# Antibody loop edits against dynein light chain roadblock

Roadblock is a light chain of the eukaryotic motor dynein. The site addressed here combined a helical face with neighbouring loops rich in acidic residues.

Target sequence: MSEVEATLQRINGHTGVLGTIIVNDEGEPVRATTVCNKDGTPVEDQVGTVKQYAELIPQLAQMARNMVRDLDPGNDLNFLRIRSLHHEIMVHSDPEFTLIVIQNPEATE

Starting antibody Fv: VH: QVQLVQSGAEVKKPGASVKVSCKAFGYTFTIYNIHWVRQAPGQGLEWVGWINPLFGVTRYAQKFQGRVTMTRDTSISTAYMELSRLRSDDTAVYYCARDPANSMDRLDSWGQGTMVTVSS VL: DIQMTQSPSSVSASVGDRVTIACQASQYISDELNWYQQRPGKAPQLLIYKASRLHSGVPSRFSGSGSGTDFTLTINSLQPEDFATYYCQQSYFSPWTFGGGTKLEIK

This is the structural model for those sequences.
């Protein structure tokens, strides 16, 4: 528990990170930092925003995992990165949870 | 209480089609995949395919490709399986079952089954 | 497709016995192996997932083990309600495939 929280705070401290969400294997967001706009202000609907990421992203990541195994049997998805016009979404899954990091793509440059 | 309720038994002639429904209760429909599994009388379990209700993406076992269509209506939390060009060896109980869409690793709740009988 | 071979195909045992059912995959499936119980005339019910994780509400006398290709379901202290057919199933590759089943009969 404290190990997860320390990891979340370390990730959230990196420049450009707008939010971090952990989703369990049943699709529920079990931990989340405050999700921010690119200007650093909190998004108005924290619950709705976290719920939307928790619903969409882990399911997309599972489909990507299936694709990797179809293309290369015996392989597995290690990491998924999605870059859109306004966000970069980094996804890491392990057997028990999915870690979602939302980042301003321009801040790392 | 999580529950999957399927449509009633069907009797069909060879060459016809059947559409089985599976209505979900007690959970958010779009966060679980729906799988279809059949069991011929006295036989084991055979996977037919699945649908992701959020995206509408499907995958079918090769032997059913071209004869099965899986759809859903998220507004009424209902999944459908349609099997066409029925043959006598399609006679089976057809189950729907749900699987957490973010792990895709287990069928943790099952419908009661729908008997489909194909006879000439 | 991954073939799942269960053994034995049937077993007779007494209440209180320890019963072990084996499942072998035709190729590597990591720990992505599930066990289901099907009572006569009923839908299957999940017992164990990810080889060894007990599904919520399942009695602790059920346990699973194994990884790779060889897996085991164990029932400690068999009860009368455990009369059923047991299926293993892999979730590693599409299509998902089931073992042929093991019918457990109580003496």
């Amino acid at each position: 528990m404290s190990e997860v929280e320390a990891t979340l705070q370390r990730i959230n401290g990196h420049t450009g990170v707008l939010g971090t969400i952990i989703v369990n294997d049943e699709g529920e967001p079990v931990r989340a930092t405050t999700v921010c706009n690119k200007d650093g202000t909190p998004v108005e609907d924290q619950v709705g925003t976290v719920k939307q990421y928790a619903e969409l992203i882990p399911q997309l990541a599972q489909m990507a995992r299936n694709m990797v195994r179809d293309l290369d049997p015996g392989n597995d998805l290690n990491f998924l990165r999605i870059r859109s016009l306004h966000h970069e979404i980094m996804v890491h899954s392990d057997p028990e949870f999915t870690l979602i990091v939302i980042q301003n793509p321009e801040a790392t440059e | 209480q999580v529950q999957l309720v399927q449509s009633g038994a069907e009797v069909k002639k060879p060459g016809a089609s059947v559409k089985v429904s599976c209505k979900a209760f007690g959970y958010t429909f779009t966060i679980y995949n729906i799988h279809w599994v059949r069991q011929a009388p006295g036989q084991g379990l055979e996977w037919v395919g699945w649908i992701n209700p959020l995206f509408g993406v499907t995958r079918y076992a090769q032997k059913f490709q071209g004869r099965v269509t899986m759809t859903r209506d998220t507004s009424i939390s209902t999944a459908y399986m349609e099997l066409s060009r029925l043959r006598s060896d399609d006679t089976a109980v057809y189950y729907c079952a749900r699987d957490p869409a973010n792990s895709m690793d287990r069928l943790d709740s099952w419908g009661q089954g729908t008997m489909v009988t194909v006879s000439s | 497709d991954i073939q799942m071979t269960q053994s034995p195909s049937s077993v007779s045992a007494s209440v209180g016995d320890r019963v072990t059912i084996a499942c072998q995959a035709s190729q590597y499936i990591s720990d992505e192996l599930n066990w289901y119980q099907q009572r006569p005339g009923k839908a299957p019910q999940l017992l164990i997932y990810k080889a060894s994780r007990l599904h919520s509400g399942v009695p602790s006398r059920f346990s699973g083990s194994g990884s790779g290709t060889d897996f085991t379901l164990t029932i400690n202290s068999l009860q009368p309600e455990d009369f059923a057919t047991y299926y293993c199933q892999q979730s590693y590759f599409s299509p998902w495939t089931f073992g042929g089943g093991t019918k457990l009969e109580i003496k």

All structures and effects described here came from a computer model's assessment of the interface, and none was measured. Residues are numbered sequentially along each chain, with antibody residues marked heavy or light.

At the start, heavy CDR-H1 and CDR-H2 lay along the target helix from E55 to M63, CDR-H3 reached toward target D25, and the light chain gathered around target R69. Each round was compared with the incumbent, the best design up to that point.

## CDR-H2 and the base of CDR-H3

Round 1 tried heavy L54K, which ranked about the same, so the starting design stayed. The leucine in CDR-H2 had rested against target E55, L56 and Q59, whereas lysine touched only L56 and formed no salt bridge with E55. Elsewhere, heavy N102 gained a hydrogen bond to the target D25 backbone and heavy M104 met target N66, which may have offset the loss.

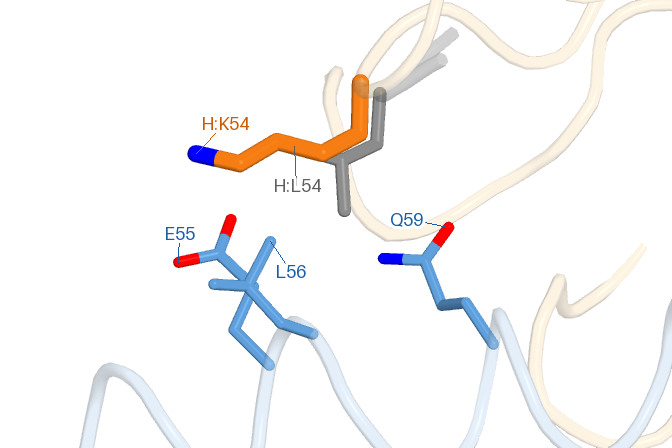
Heavy L54K beside target E55, L56 and Q59, with the old side chain gray, the new one orange and target residues blue. Dashes in these pictures mark polar contacts in a single prediction; the description keeps to bonds found in a majority of the models.

With heavy R106G in round 2, computed binding went down sharply. This CDR-H3 arginine had only grazed target D25 and E26, yet the glycine variant could not be placed reliably. Such slight contact hardly explains the drop, though positive charge near the acidic loop may have mattered, or glycine may have loosened CDR-H3.

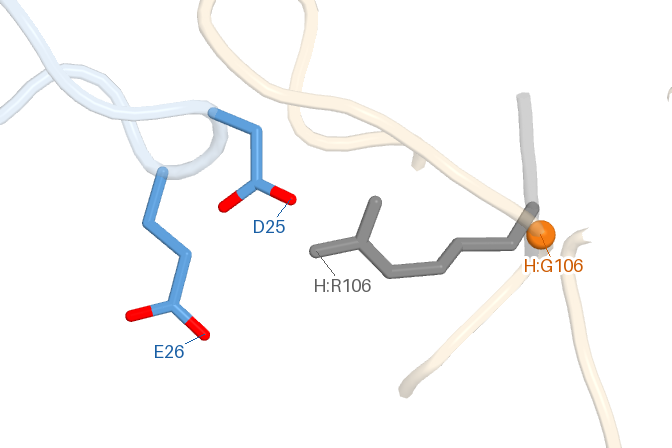
Heavy R106G laid onto the earlier design's pose, near target D25 and E26.

## The tips of CDR-H3 and CDR-L3

Round 3 combined heavy N102A, light Y92R and light F93T, and the modelled interface improved. Heavy N102 had hydrogen-bonded to the target N24 backbone and leaned on D25 and P58; alanine instead bonded through its own backbone to target Q62. Next door, heavy S103 gained packing and a hydrogen bond with target D25, although heavy D105 also came near that like charge.

Light R92 kept the tyrosine's packing against target R69 and added a backbone hydrogen bond to it, despite their shared positive charge. Light T93 gave up the phenylalanine's contacts with target R69 and P73. All three edits were carried forward, and none could be credited alone.

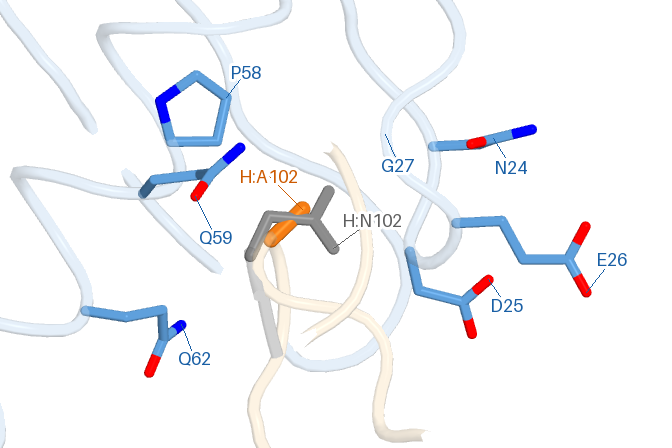
Heavy N102A among target residues including N24, D25, P58 and Q62.

In round 4, heavy A102P ranked far worse than the new incumbent and yielded no dependable pose. Alanine's backbone had bonded to target Q62. Proline lacks an amide hydrogen and restricts backbone angles, either of which could have disrupted that arrangement.

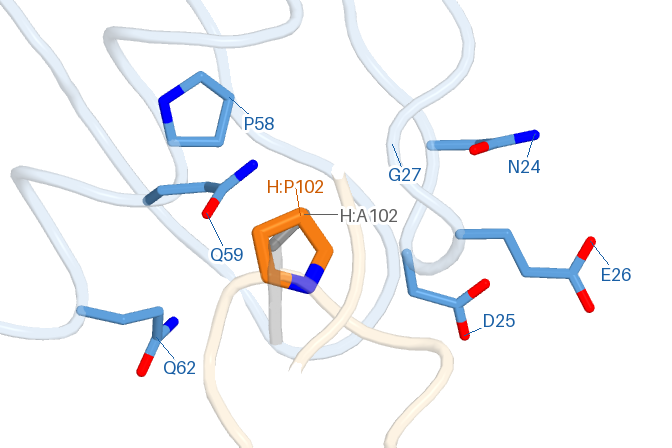
Heavy A102P overlaid on the earlier design's pose, with target D25, P58 and Q62 nearby.

Round 5 tested heavy A101H, which was predicted to destabilize the complex greatly. Alanine had sat against target Q59, while histidine left the antibody's placement uncertain. The ring was probably too bulky for a space that suited a methyl group.

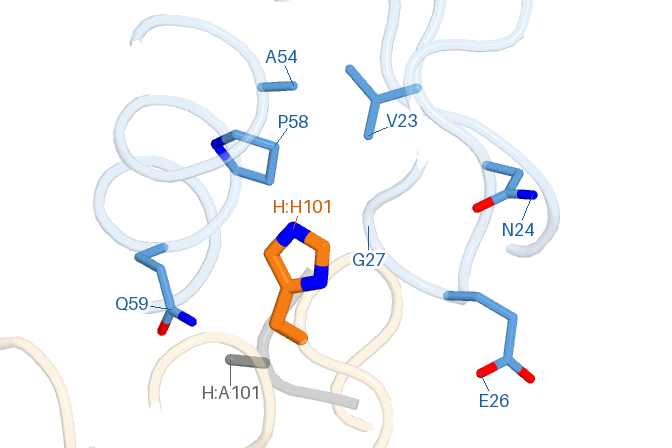
Heavy A101H amid target residues including N24, G27, P58 and Q59.

Light R92D followed in round 6, and the modelled interface deteriorated severely, with no trustworthy pose. Aspartate might seem the natural partner for target R69, but arginine had supplied packing as well as a backbone bond there. A short acid may have lost that packing and been repelled by nearby target D76.

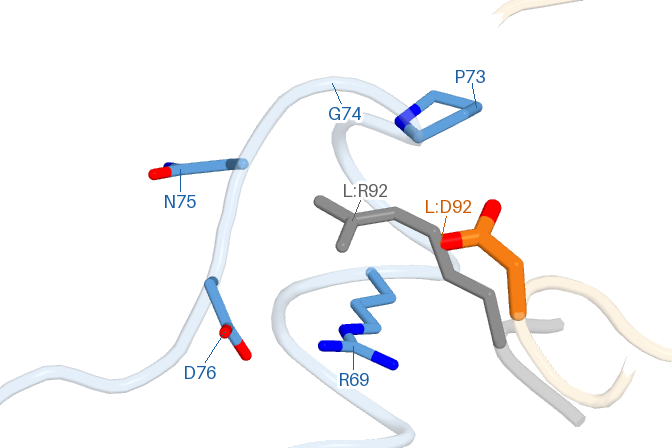
Light R92D superimposed on the earlier design's pose, beside target R69, P73 and D76.

Round 7 introduced heavy S103Q, which ranked worse. Glutamine kept serine's hydrogen bond to the target D25 backbone and added a backbone bond to target Q62, but no longer packed against D25. Heavy A102 gained contact with target P58, and light R92 with P73. However, heavy I31 left target E55, and heavy R106 lost the salt bridge it made with target D25 in the incumbent. The longer side chain apparently shifted the interface at a net cost.

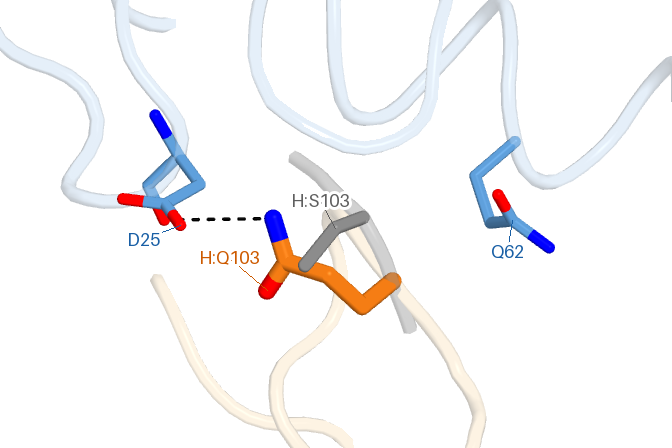
Heavy S103Q with target D25 and Q62.

## The helical face

Round 8 brought together heavy L54S, F55M and S103L, and computed binding fell steeply. Heavy L54 and F55 had together covered target L56, Q59 and M63, while heavy S103 had held target D25. No convincing pose emerged. Thinner hydrophobic cover and the missing hydroxyl at position 103 were both plausible causes, and this round could not separate them.

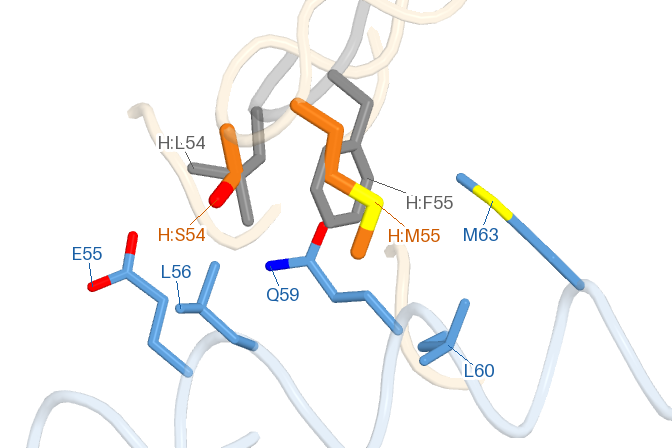
Heavy L54S and F55M facing target E55, L56, Q59, L60 and M63.

## The acidic loops

Heavy R106L, in round 9, ranked far worse and gave no reliable binding geometry. Leucine offered bulk but could not reproduce arginine's salt bridge with target D25. This suggested that the earlier glycine result involved more than flexibility.

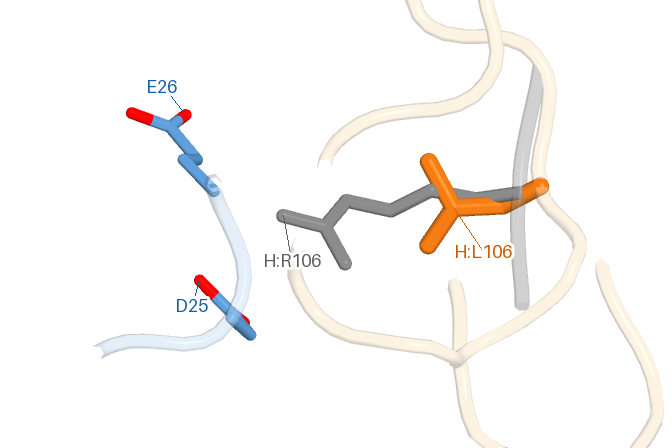
Heavy R106L placed on the earlier design's pose, next to target D25 and E26.

Round 10 made the edit light R53L, and the modelled interface deteriorated greatly. This CDR-L2 arginine had lain against target E96 and formed a salt bridge with it. The leucine variant could not be positioned with confidence, consistent with that charge pair acting as an anchor.

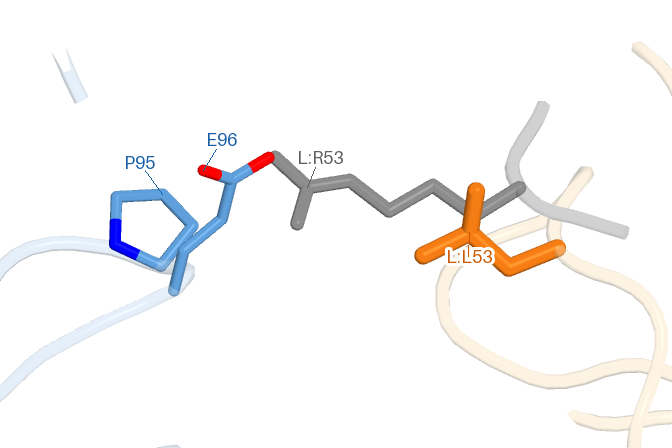
Light R53L near target P95 and E96.

In round 11, heavy S103G was predicted to destabilize the complex strongly, and its pose was uncertain. Serine had nestled against target D25 and bonded to its backbone. Since glutamine had also fared poorly, the position seemed to need a side chain that was both small and polar.

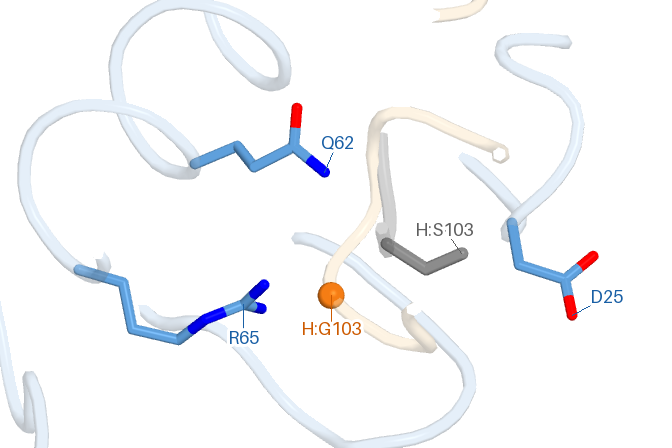
Heavy S103G with target D25, Q62 and R65.

Heavy A102V ranked far worse in round 12. Valine touched target D25, E26, G27 and P58, but the backbone bond to Q62 disappeared, as did the packing of heavy L54 on target Q59 and heavy S103 on target D25. The branched side chain may have wedged the loop out of position, showing that added contacts need not mean a better fit.

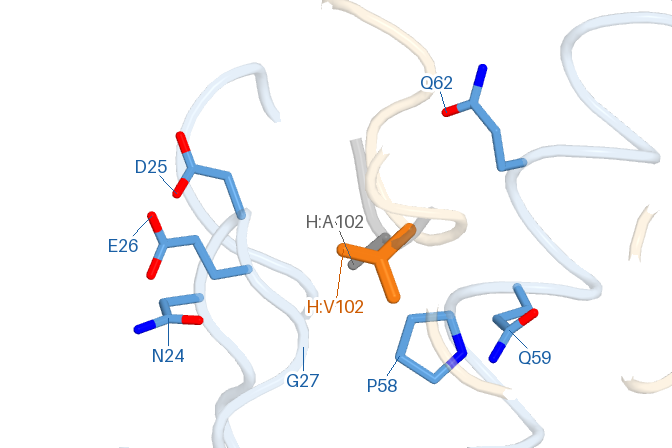
Heavy A102V among target residues including D25, E26, G27, P58 and Q62.

## The flanks of the heavy-chain loops

Round 13 tested heavy G56D, and computed binding went up, making this variant the incumbent. Neither glycine nor aspartate at this CDR-H2 position touched the target consistently, so direct contacts did not explain the gain. An effect on loop shape or overall charge was possible.

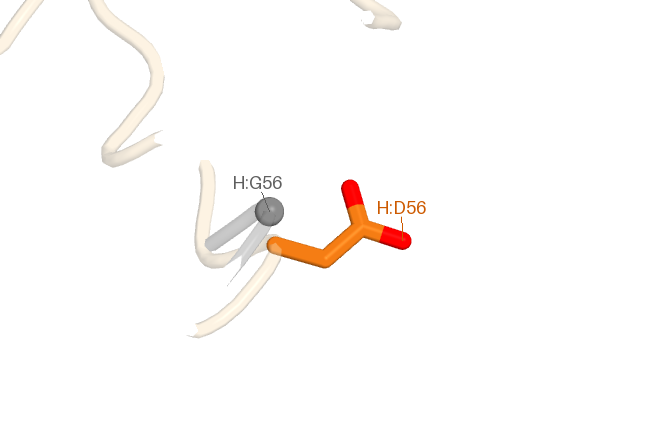
Heavy G56D, with no target residue close enough to be drawn.

With heavy R106N in round 14, the modelled interface deteriorated sharply and no credible pose remained. In the incumbent, arginine formed salt bridges with both target D25 and E26. Asparagine is polar but short and neutral, so all three replacements pointed to a need for reach and positive charge.

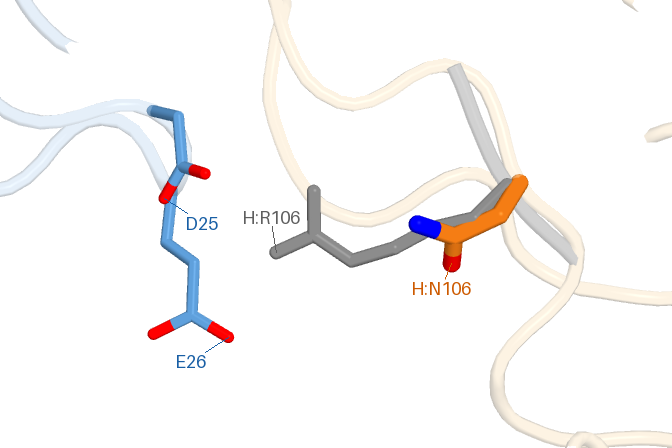
Heavy R106N mapped onto the earlier design's pose, beside target D25 and E26.

## CDR-L3 and the loop beyond the helix

Light T93L, in round 15, was predicted to stabilize the complex and was kept. Threonine had made no lasting contact, whereas leucine lay against target R69 and P73, as the original phenylalanine had. Heavy M104 gained a backbone hydrogen bond to target R65, and light R92 bonded to the target N75 backbone. Renewed nonpolar packing and these bonds apparently outweighed the approach of light E32 to like-charged target D76.

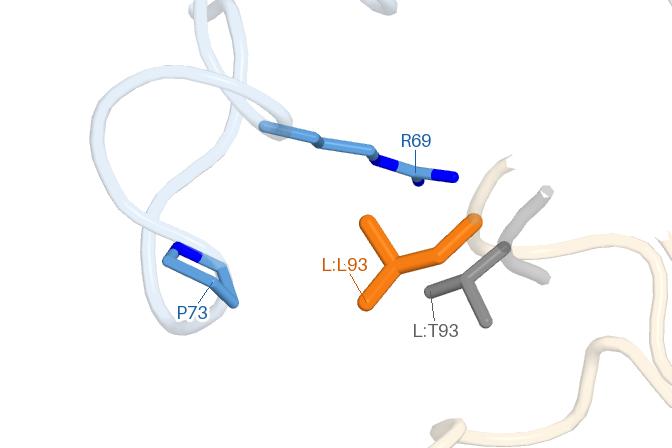
Light T93L beside target R69 and P73.

## The whole interface

The best design carried heavy G56D and N102A with light Y92R and F93L, and it ranked far better than the start.

Its sequence: VH: QVQLVQSGAEVKKPGASVKVSCKAFGYTFTIYNIHWVRQAPGQGLEWVGWINPLFDVTRYAQKFQGRVTMTRDTSISTAYMELSRLRSDDTAVYYCARDPAASMDRLDSWGQGTMVTVSS VL: DIQMTQSPSSVSASVGDRVTIACQASQYISDELNWYQQRPGKAPQLLIYKASRLHSGVPSRFSGSGSGTDFTLTINSLQPEDFATYYCQQSRLSPWTFGGGTKLEIK

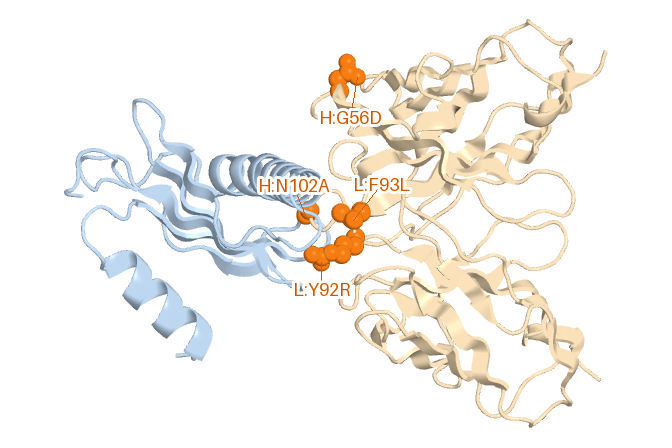
The final complex, with the target pale blue, the antibody pale orange and side chains that differ from the start as orange spheres.

Along the target helix, the predictions favored a design with hydrophobic heavy L54 and F55, although lysine was tolerated at heavy 54. Hydrogen bonds from heavy T30 and N52, and salt bridges from heavy R59 to target D70 and light E32 to target R69, persisted but were never tested by edits. At the acidic loops, the predictions favored long, positive side chains: heavy R106 for target D25 and E26, and light R53 for target E96.

They also favored a compact CDR-H3 tip, with alanines at heavy 101 and 102 and serine at 103, and aspartate over glycine at heavy 56. Around target R69 and P73, they favored a long side chain at light 92 and a hydrophobic one at light 93. The changes to avoid were neutralizing the anchoring arginines, enlarging or stiffening the CDR-H3 tip, removing its serine, and placing aspartate at light 92 merely because a target arginine lay nearby.